Mutating a nanobody against a response regulator receiver protein

The target was a response regulator receiver protein from Alphaproteobacteria.

Target sequence: MNAPRVLIVEDEAVIAMALEMFLEELGAQVVATAGNVQEALQKATSEDFDIAFLDINLNGQKAHVLPGVLERRHKPFAFVTGYGEQGVLEAHADAPVVAKPFSRDAISTALEKLKSRLPGGPIG

Starting nanobody sequence: QVQLVESGGGLAQAGGSLRLSCAASGRITANYIMAWFRQPPGKEREFVAAGFWSRDTTYYADSVKGRFTISRDNAKNTVYLQMNSLKPEDTAVYYCAAAELGSPALYRFITYWGQGTQVTVSS

Computed backbone of the complex, before any changes:
């Protein structure tokens, strides 16, 4: 089973590091991170990855276009959200949602759902 | 349980250097991220630098990139912040912080805070 390659979109460095640590412990490979909307759009459009974990509220800016970009590229993704962030979640109800604060188990559950959506799916 | 004690703060001139130390008492494991934050006078506490306890990955605020370096000595249970090319705007109380990833997660993932050490940079 190949390690899924992950894009992380998160503006708070310690949170991005926590995501990276959990994902790598779970057998994924974090290949890119983005901490602002411009960087996130660039990487979501052009980077070579399999799945993404997104906080769409980046430094107070809402990156509502990111889910659409990922869908057009057929890249499964999960939201990682703080308190009070609901609007974009309704438009993309199929995406797993990880509430902040999050645990390793919450990340594991989301990761397994995303892996099942990759072309070819998991091989048992 | 972890206690964090900062030291090495003080007065510096612009362009100078200081090295902050953060001694941890208690067990720091591979599941920790160690970080430095600072609170300038009259401003909110802000992120400065972070690093994994068990890996060489580090992160820096844009305002300190190329001037500050976070490092660690696992045998001494200590984290450092080397601050070079100091500017008056680096004046702040500097806090050591630890995020324990196996504990109940907090919004900012910080589990322990030190008491802070004052850094003052004169022009």
């Amino acid at each position: 089973m190949n390690a899924p390659r992950v894009l992380i979109v998160e503006d708070e460095a310690v949170i991005a590091m926590a995501l990276e640590m959990f994902l790598e412990e779970l057998g994924a490979q974090v290949v890119a991170t983005a901490g602002n909307v411009q960087e996130a759009l660039q990487k979501a459009t052009s980077e070579d990855f399999d799945i993404a974990f997104l906080d769409i509220n980046l430094n107070g800016q809402k990156a509502h276009v990111l889910p659409g970009v990922l869908e057009r590229r057929h890249k499964p993704f999960a939201f990682v959200t703080g308190y009070g962030e609901q609007g974009v979640l309704e438009a993309h109800a199929d995406a797993p949602v990880v509430a902040k604060p999050f645990s390793r188990d919450a990340i594991s559950t989301a990761l397994e759902k995303l892996k099942s959506r990759l072309p070819g799916g998991p091989i048992g | 349980q972890v206690q964090l004690v900062e030291s090495g703060g003080g007065l510096a001139q612009a362009g100078g250097s200081l090295r902050l130390s953060c001694a941890a008492s208690g067990r720091i494991t591979a599941n920790y991220i160690m970080a430095w934050f600072r609170q300038p006078p009259g401003k909110e506490r802000e992120f400065v630098a972070a690093g994994f306890w068990s890996r060489d990955t580090t992160y820096y605020a844009d305002s300190v990139k190329g001037r500050f370096t976070i490092s660690r000595d696992n045998a001494k249970n200590t984290v450092y912040l080397q601050m070079n090319s100091l500017k008056p705007e680096d004046t702040a109380v500097y806090y050591c912080a630890a995020a324990e990833l196996g504990s109940p997660a907090l919004y900012r993932f910080i589990t322990y805070w030190g008491q802070g050490t004052q850094v003052t940079v004169s022009s």

All structures and effects on binding described here were computed predictions, and none was measured.

The first mutant, R55P in the nanobody's CDR2, scored far below the starting design. Arg55 had formed a salt bridge with target Glu24, and with proline there the complex could not be modelled reliably. Proline removes the positive charge and restricts the backbone, and either change may have contributed.

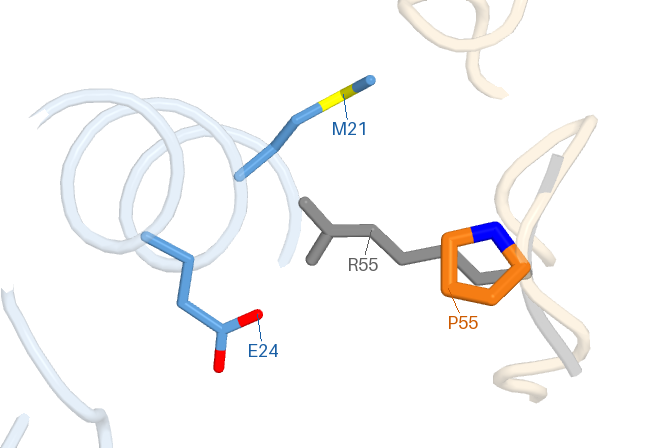
R55P laid onto the earlier pose near target Met21 and Glu24, with the old side chain in gray, the new one in orange and target residues in blue. Dashes in these pictures mark polar contacts in a single prediction; the text counts only contacts that most of the models share.

I33F, in CDR1, was predicted to bind more weakly than the starting design, which remained the incumbent. Ile33 had rested against target Val14, Met17 and Ala18, whereas the mutant had no dependable placement. Phenylalanine is also hydrophobic, so the difficulty probably lay in fitting a larger, rigid ring against this helical surface.

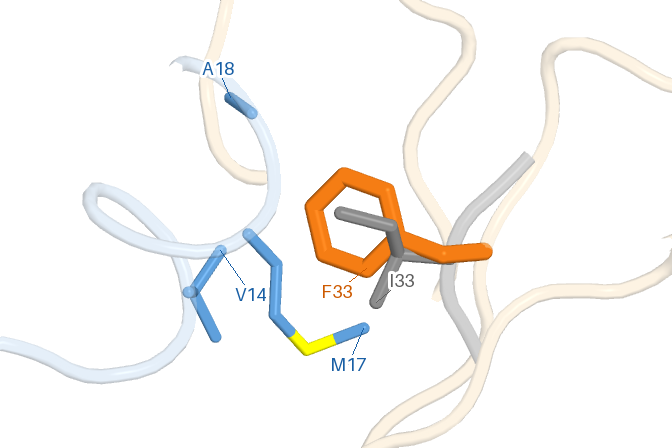
I33F with target Val14, Met17 and Ala18.

The CDR3 mutation F109W scored about level with the incumbent and was not kept. Phe109 had packed against target Ile15, Ala18 and Phe102, but tryptophan found no consistent partner. Elsewhere, binder Tyr107 gained contact with target Pro101, and binder Ile33 lost contact with target Ala18. These shifts did not clearly explain why losing the phenylalanine's packing cost so little.

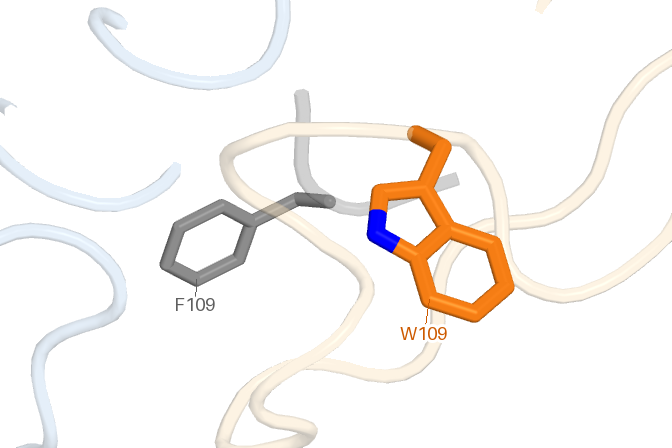
F109W, with the earlier binder laid onto the mutant's pose.

G102D, also in CDR3, was favored by the calculation and became part of the incumbent. Glycine had made no lasting contact, while aspartate just reached target Arg104. Placing a negative charge near that positive side chain plausibly helped, although the contact was marginal in this model and binder Ile33 lost its packing against target Ala18.

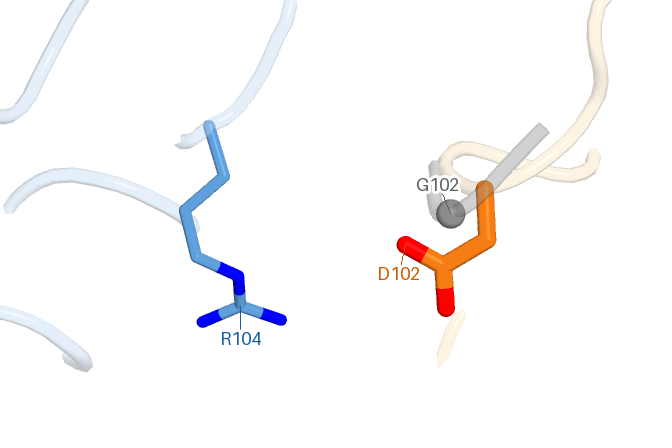
G102D with target Arg104.

Added to that design, F52Y in CDR2 was predicted to bind more tightly and was carried forward. Tyrosine preserved the ring's packing against target Met17 and Met21 and added a hydrogen bond to the backbone of Met17. Binder Ile33 also regained contact with target Ala18. The likely benefit was that a hydroxyl supplied a polar interaction without sacrificing the existing hydrophobic fit.

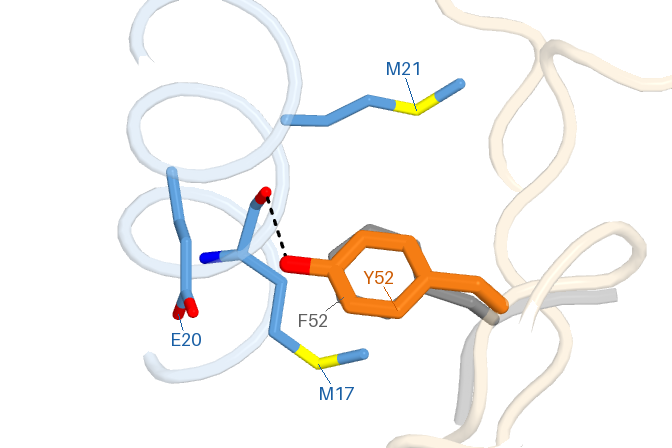
F52Y with target Met17, Glu20 and Met21.

Y59M, in CDR2, scored far below the new incumbent. Methionine still lay against target Met17, but it could not replace the hydrogen bond from Tyr59 to target Glu20. The bond between binder Tyr52 and the target backbone disappeared too. Hydrophobic contact alone thus seemed insufficient here, and Tyr59 may also have helped to position its neighbor.

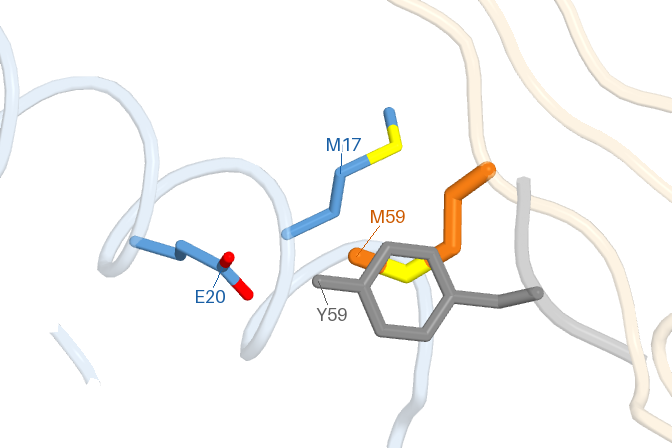
Y59M with target Met17 and Glu20.

The calculation strongly disfavored A50M, another CDR2 mutation. The methyl group of Ala50 had sat against target Met17, and the longer side chain left the binding arrangement uncertain. A small residue at an interface does not always mark a gap to fill, and alanine probably already occupied the available room.

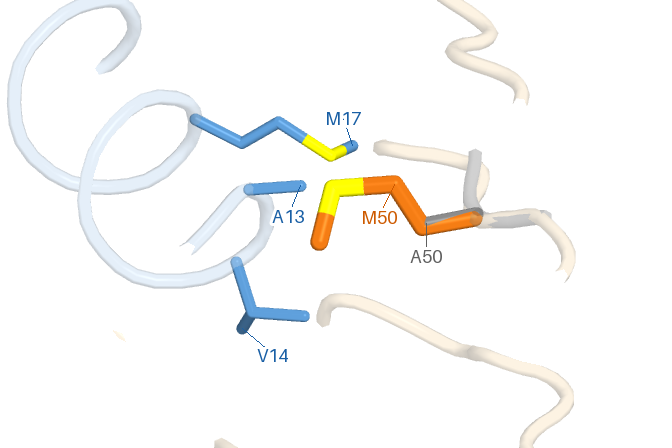
A50M laid onto the earlier pose, with target Ala13, Val14 and Met17.

I33R, in CDR1, was expected to hurt binding severely. Isoleucine had covered target Val14, Met17 and Ala18, and no trustworthy pose emerged with arginine. Burying a charge against nonpolar residues is costly. Together with I33F, this suggested that the position needed a side chain both compact and hydrophobic.

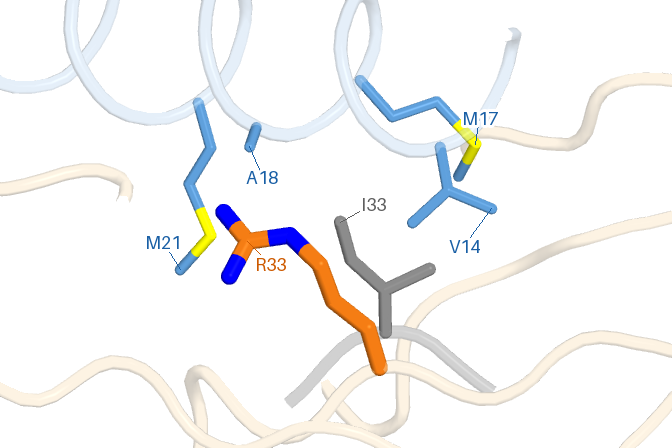
I33R laid onto the earlier pose, with target Val14, Met17, Ala18 and Met21.

The CDR2 mutant S54M was predicted to bind much more weakly than the incumbent. Ser54 had only grazed target Met21, yet the mutant could not be placed with confidence. So slight a contact did not explain the loss, though a small polar residue may have suited the loop itself.

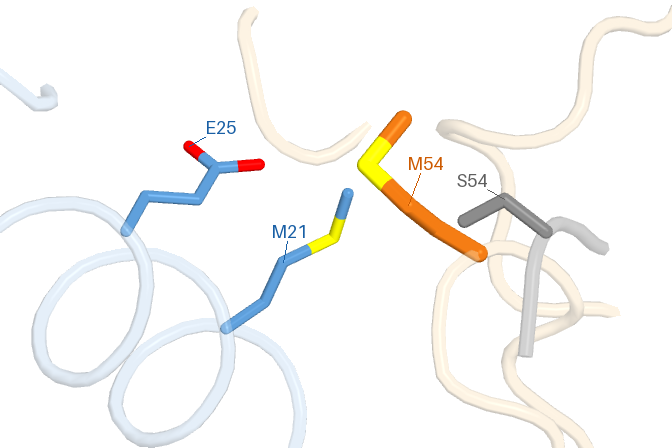
S54M laid onto the earlier pose, with target Met21 and Glu25.

L106Y, in CDR3, left the prediction essentially unchanged, and leucine was retained. Leu106 had brushed target Pro101, Phe102 and Ser103, while tyrosine settled more firmly against Pro101. Aromatic rings often pack well on proline, but here the closer contact brought no evident advantage.

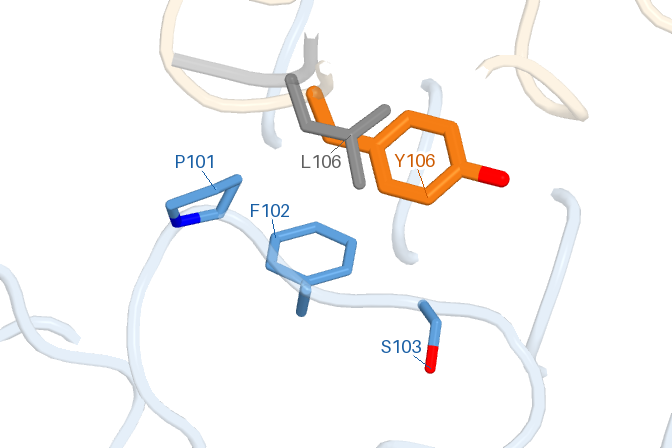
L106Y with target Pro101, Phe102 and Ser103.

L101F, in the same binder loop, scored below the incumbent. Like leucine, phenylalanine contacted target Ala18, Met21 and Phe22. Binder Tyr52 gained a hydrogen bond to target Glu20, but binder Asp102 now lay close to target Glu25. The larger ring may have shifted the interface enough for repulsion between these acidic residues to outweigh the added bond.

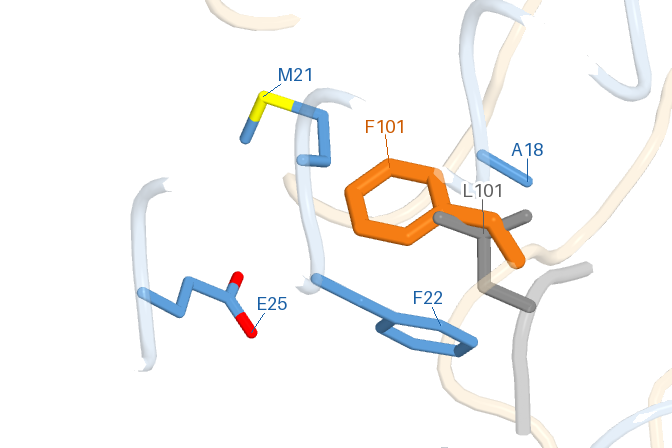
L101F with target Ala18, Met21, Phe22 and Glu25.

S54W, in CDR2, was disfavored by the calculation. Tryptophan packed against target Met21, which serine had scarcely reached, so the contacts alone did not account for the decline. Both large hydrophobic replacements fared worse than serine, consistent with a preference for a small or polar residue. Size could not be the whole explanation, since tryptophan cost less than methionine.

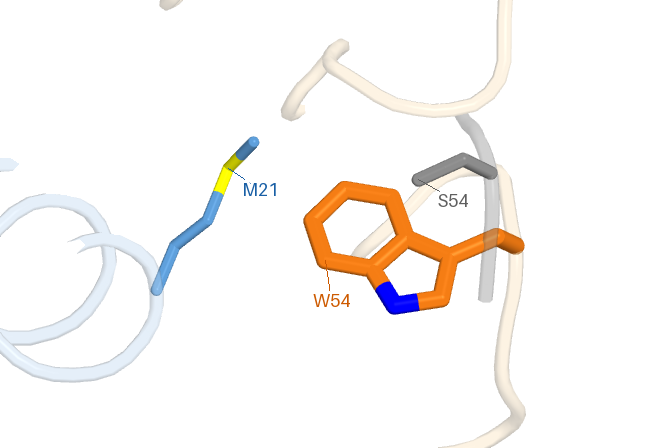
S54W with target Met21.

A35F, in CDR1, scored far below the incumbent. Ala35 had made only glancing contact with target Val14, and the phenylalanine mutant yielded no reliable model of the complex. The ring probably crowded either the target or neighboring nanobody side chains.

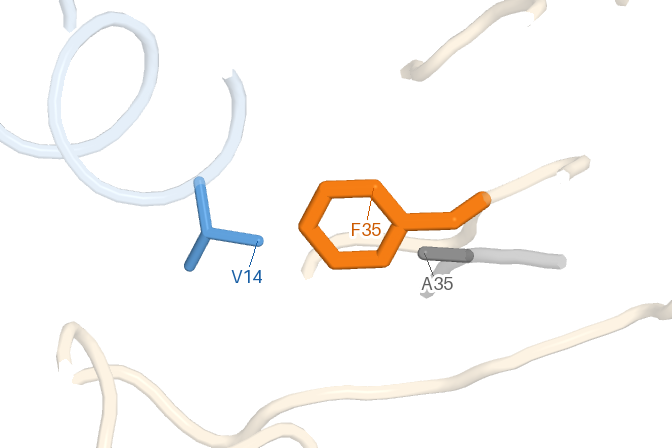
A35F with target Val14.

L106P, in CDR3, was expected to help and joined G102D and F52Y in the incumbent. Of leucine's light contacts with target Pro101, Phe102 and Ser103, proline kept only the one with Pro101. Binder Phe109 also lost its packing against target Ile15. The contacts therefore offered no explanation for the gain. Since tyrosine had been neutral here, proline may have acted through the backbone, steadying a useful loop shape.

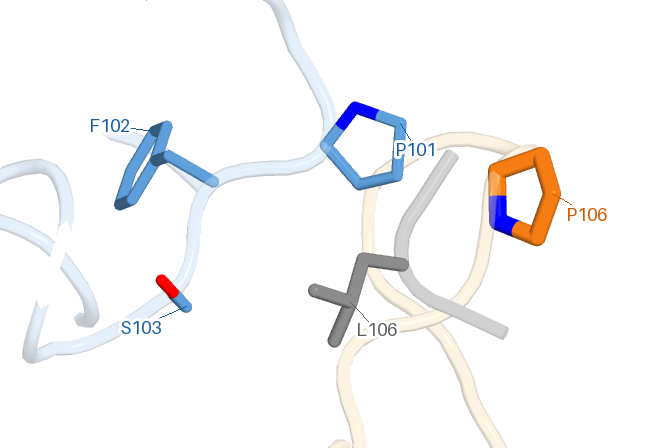
L106P with target Pro101, Phe102 and Ser103.

The nearby mutation P104I was predicted to weaken binding greatly and was discarded. Binder Pro104 had lightly touched target Pro101, Phe102 and Ser103, and isoleucine kept faint contact with Pro101 and Phe102. Binder Phe109 recovered its packing against target Ile15, but a salt bridge between binder Arg108 and target Glu12 was lost. Proline may have held CDR3 in a shape that supported this charge pair.

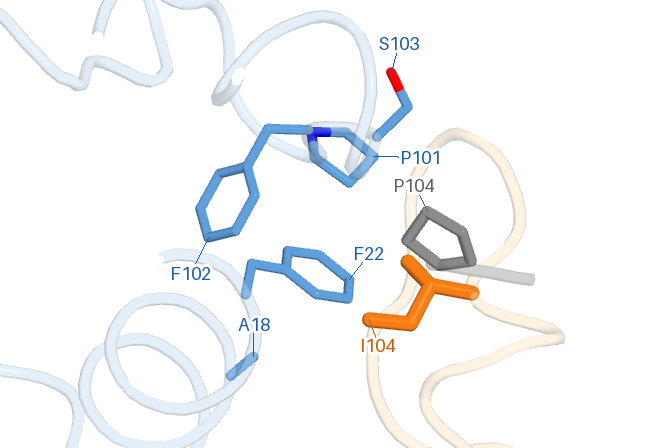
P104I with target Ala18, Phe22, Pro101, Phe102 and Ser103.

The best design overall carried G102D, F52Y and L106P. It scored far above the starting nanobody, and its interface was predicted with moderate confidence.

Final nanobody sequence: QVQLVESGGGLAQAGGSLRLSCAASGRITANYIMAWFRQPPGKEREFVAAGYWSRDTTYYADSVKGRFTISRDNAKNTVYLQMNSLKPEDTAVYYCAAAELDSPAPYRFITYWGQGTQVTVSS

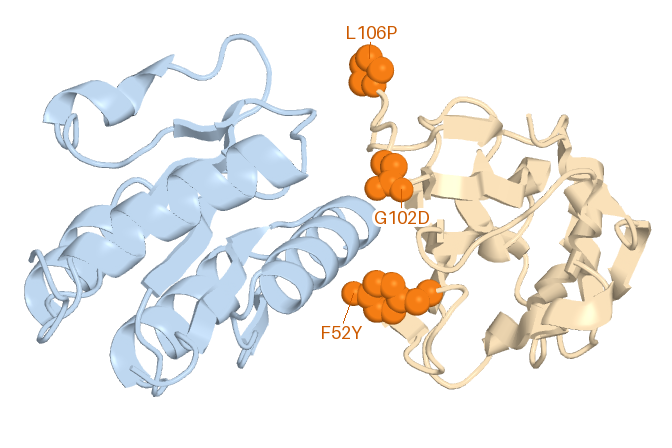
The whole final complex, with the target in pale blue, the binder in pale orange and side chains that differ from the start as orange spheres.

Taken together, the predictions favored a binder that covered the target's hydrophobic helical surface, from Ala13 to Phe22, with closely fitting nonpolar side chains. In the final model, binder Ile33, Phe37, Phe47 and Ile110 gathered around target Val14, and binder Ala50 met target Met17. Binder Leu101 covered target Ala18, Met21 and Phe22, while binder Phe109 spanned target Ala18 and the loop residues Pro101 and Phe102. Of these binder positions, 37, 47 and 110 were never varied, so their roles rested on modelled contacts alone.

Around that patch, the calculation favored matched polar groups. Tyrosines at binder positions 52 and 59 combined packing with hydrogen bonds to the target's Met17 backbone and Glu20, respectively. Binder Arg55 and Arg108 paired with target Glu24 and Glu12, and binder Asp102 formed a salt bridge with target Arg104 in the final model. Proline was preferred at binder positions 104 and 106, possibly for the shape it gave CDR3.

The predictions argued against extra bulk at binder positions 33, 35, 50, 54 and 101, against a positive charge at position 33, and against giving up Arg55, Tyr59 or Pro104. They favored keeping the snug hydrophobic fit and adding hydrogen bonds and complementary charges at its edges.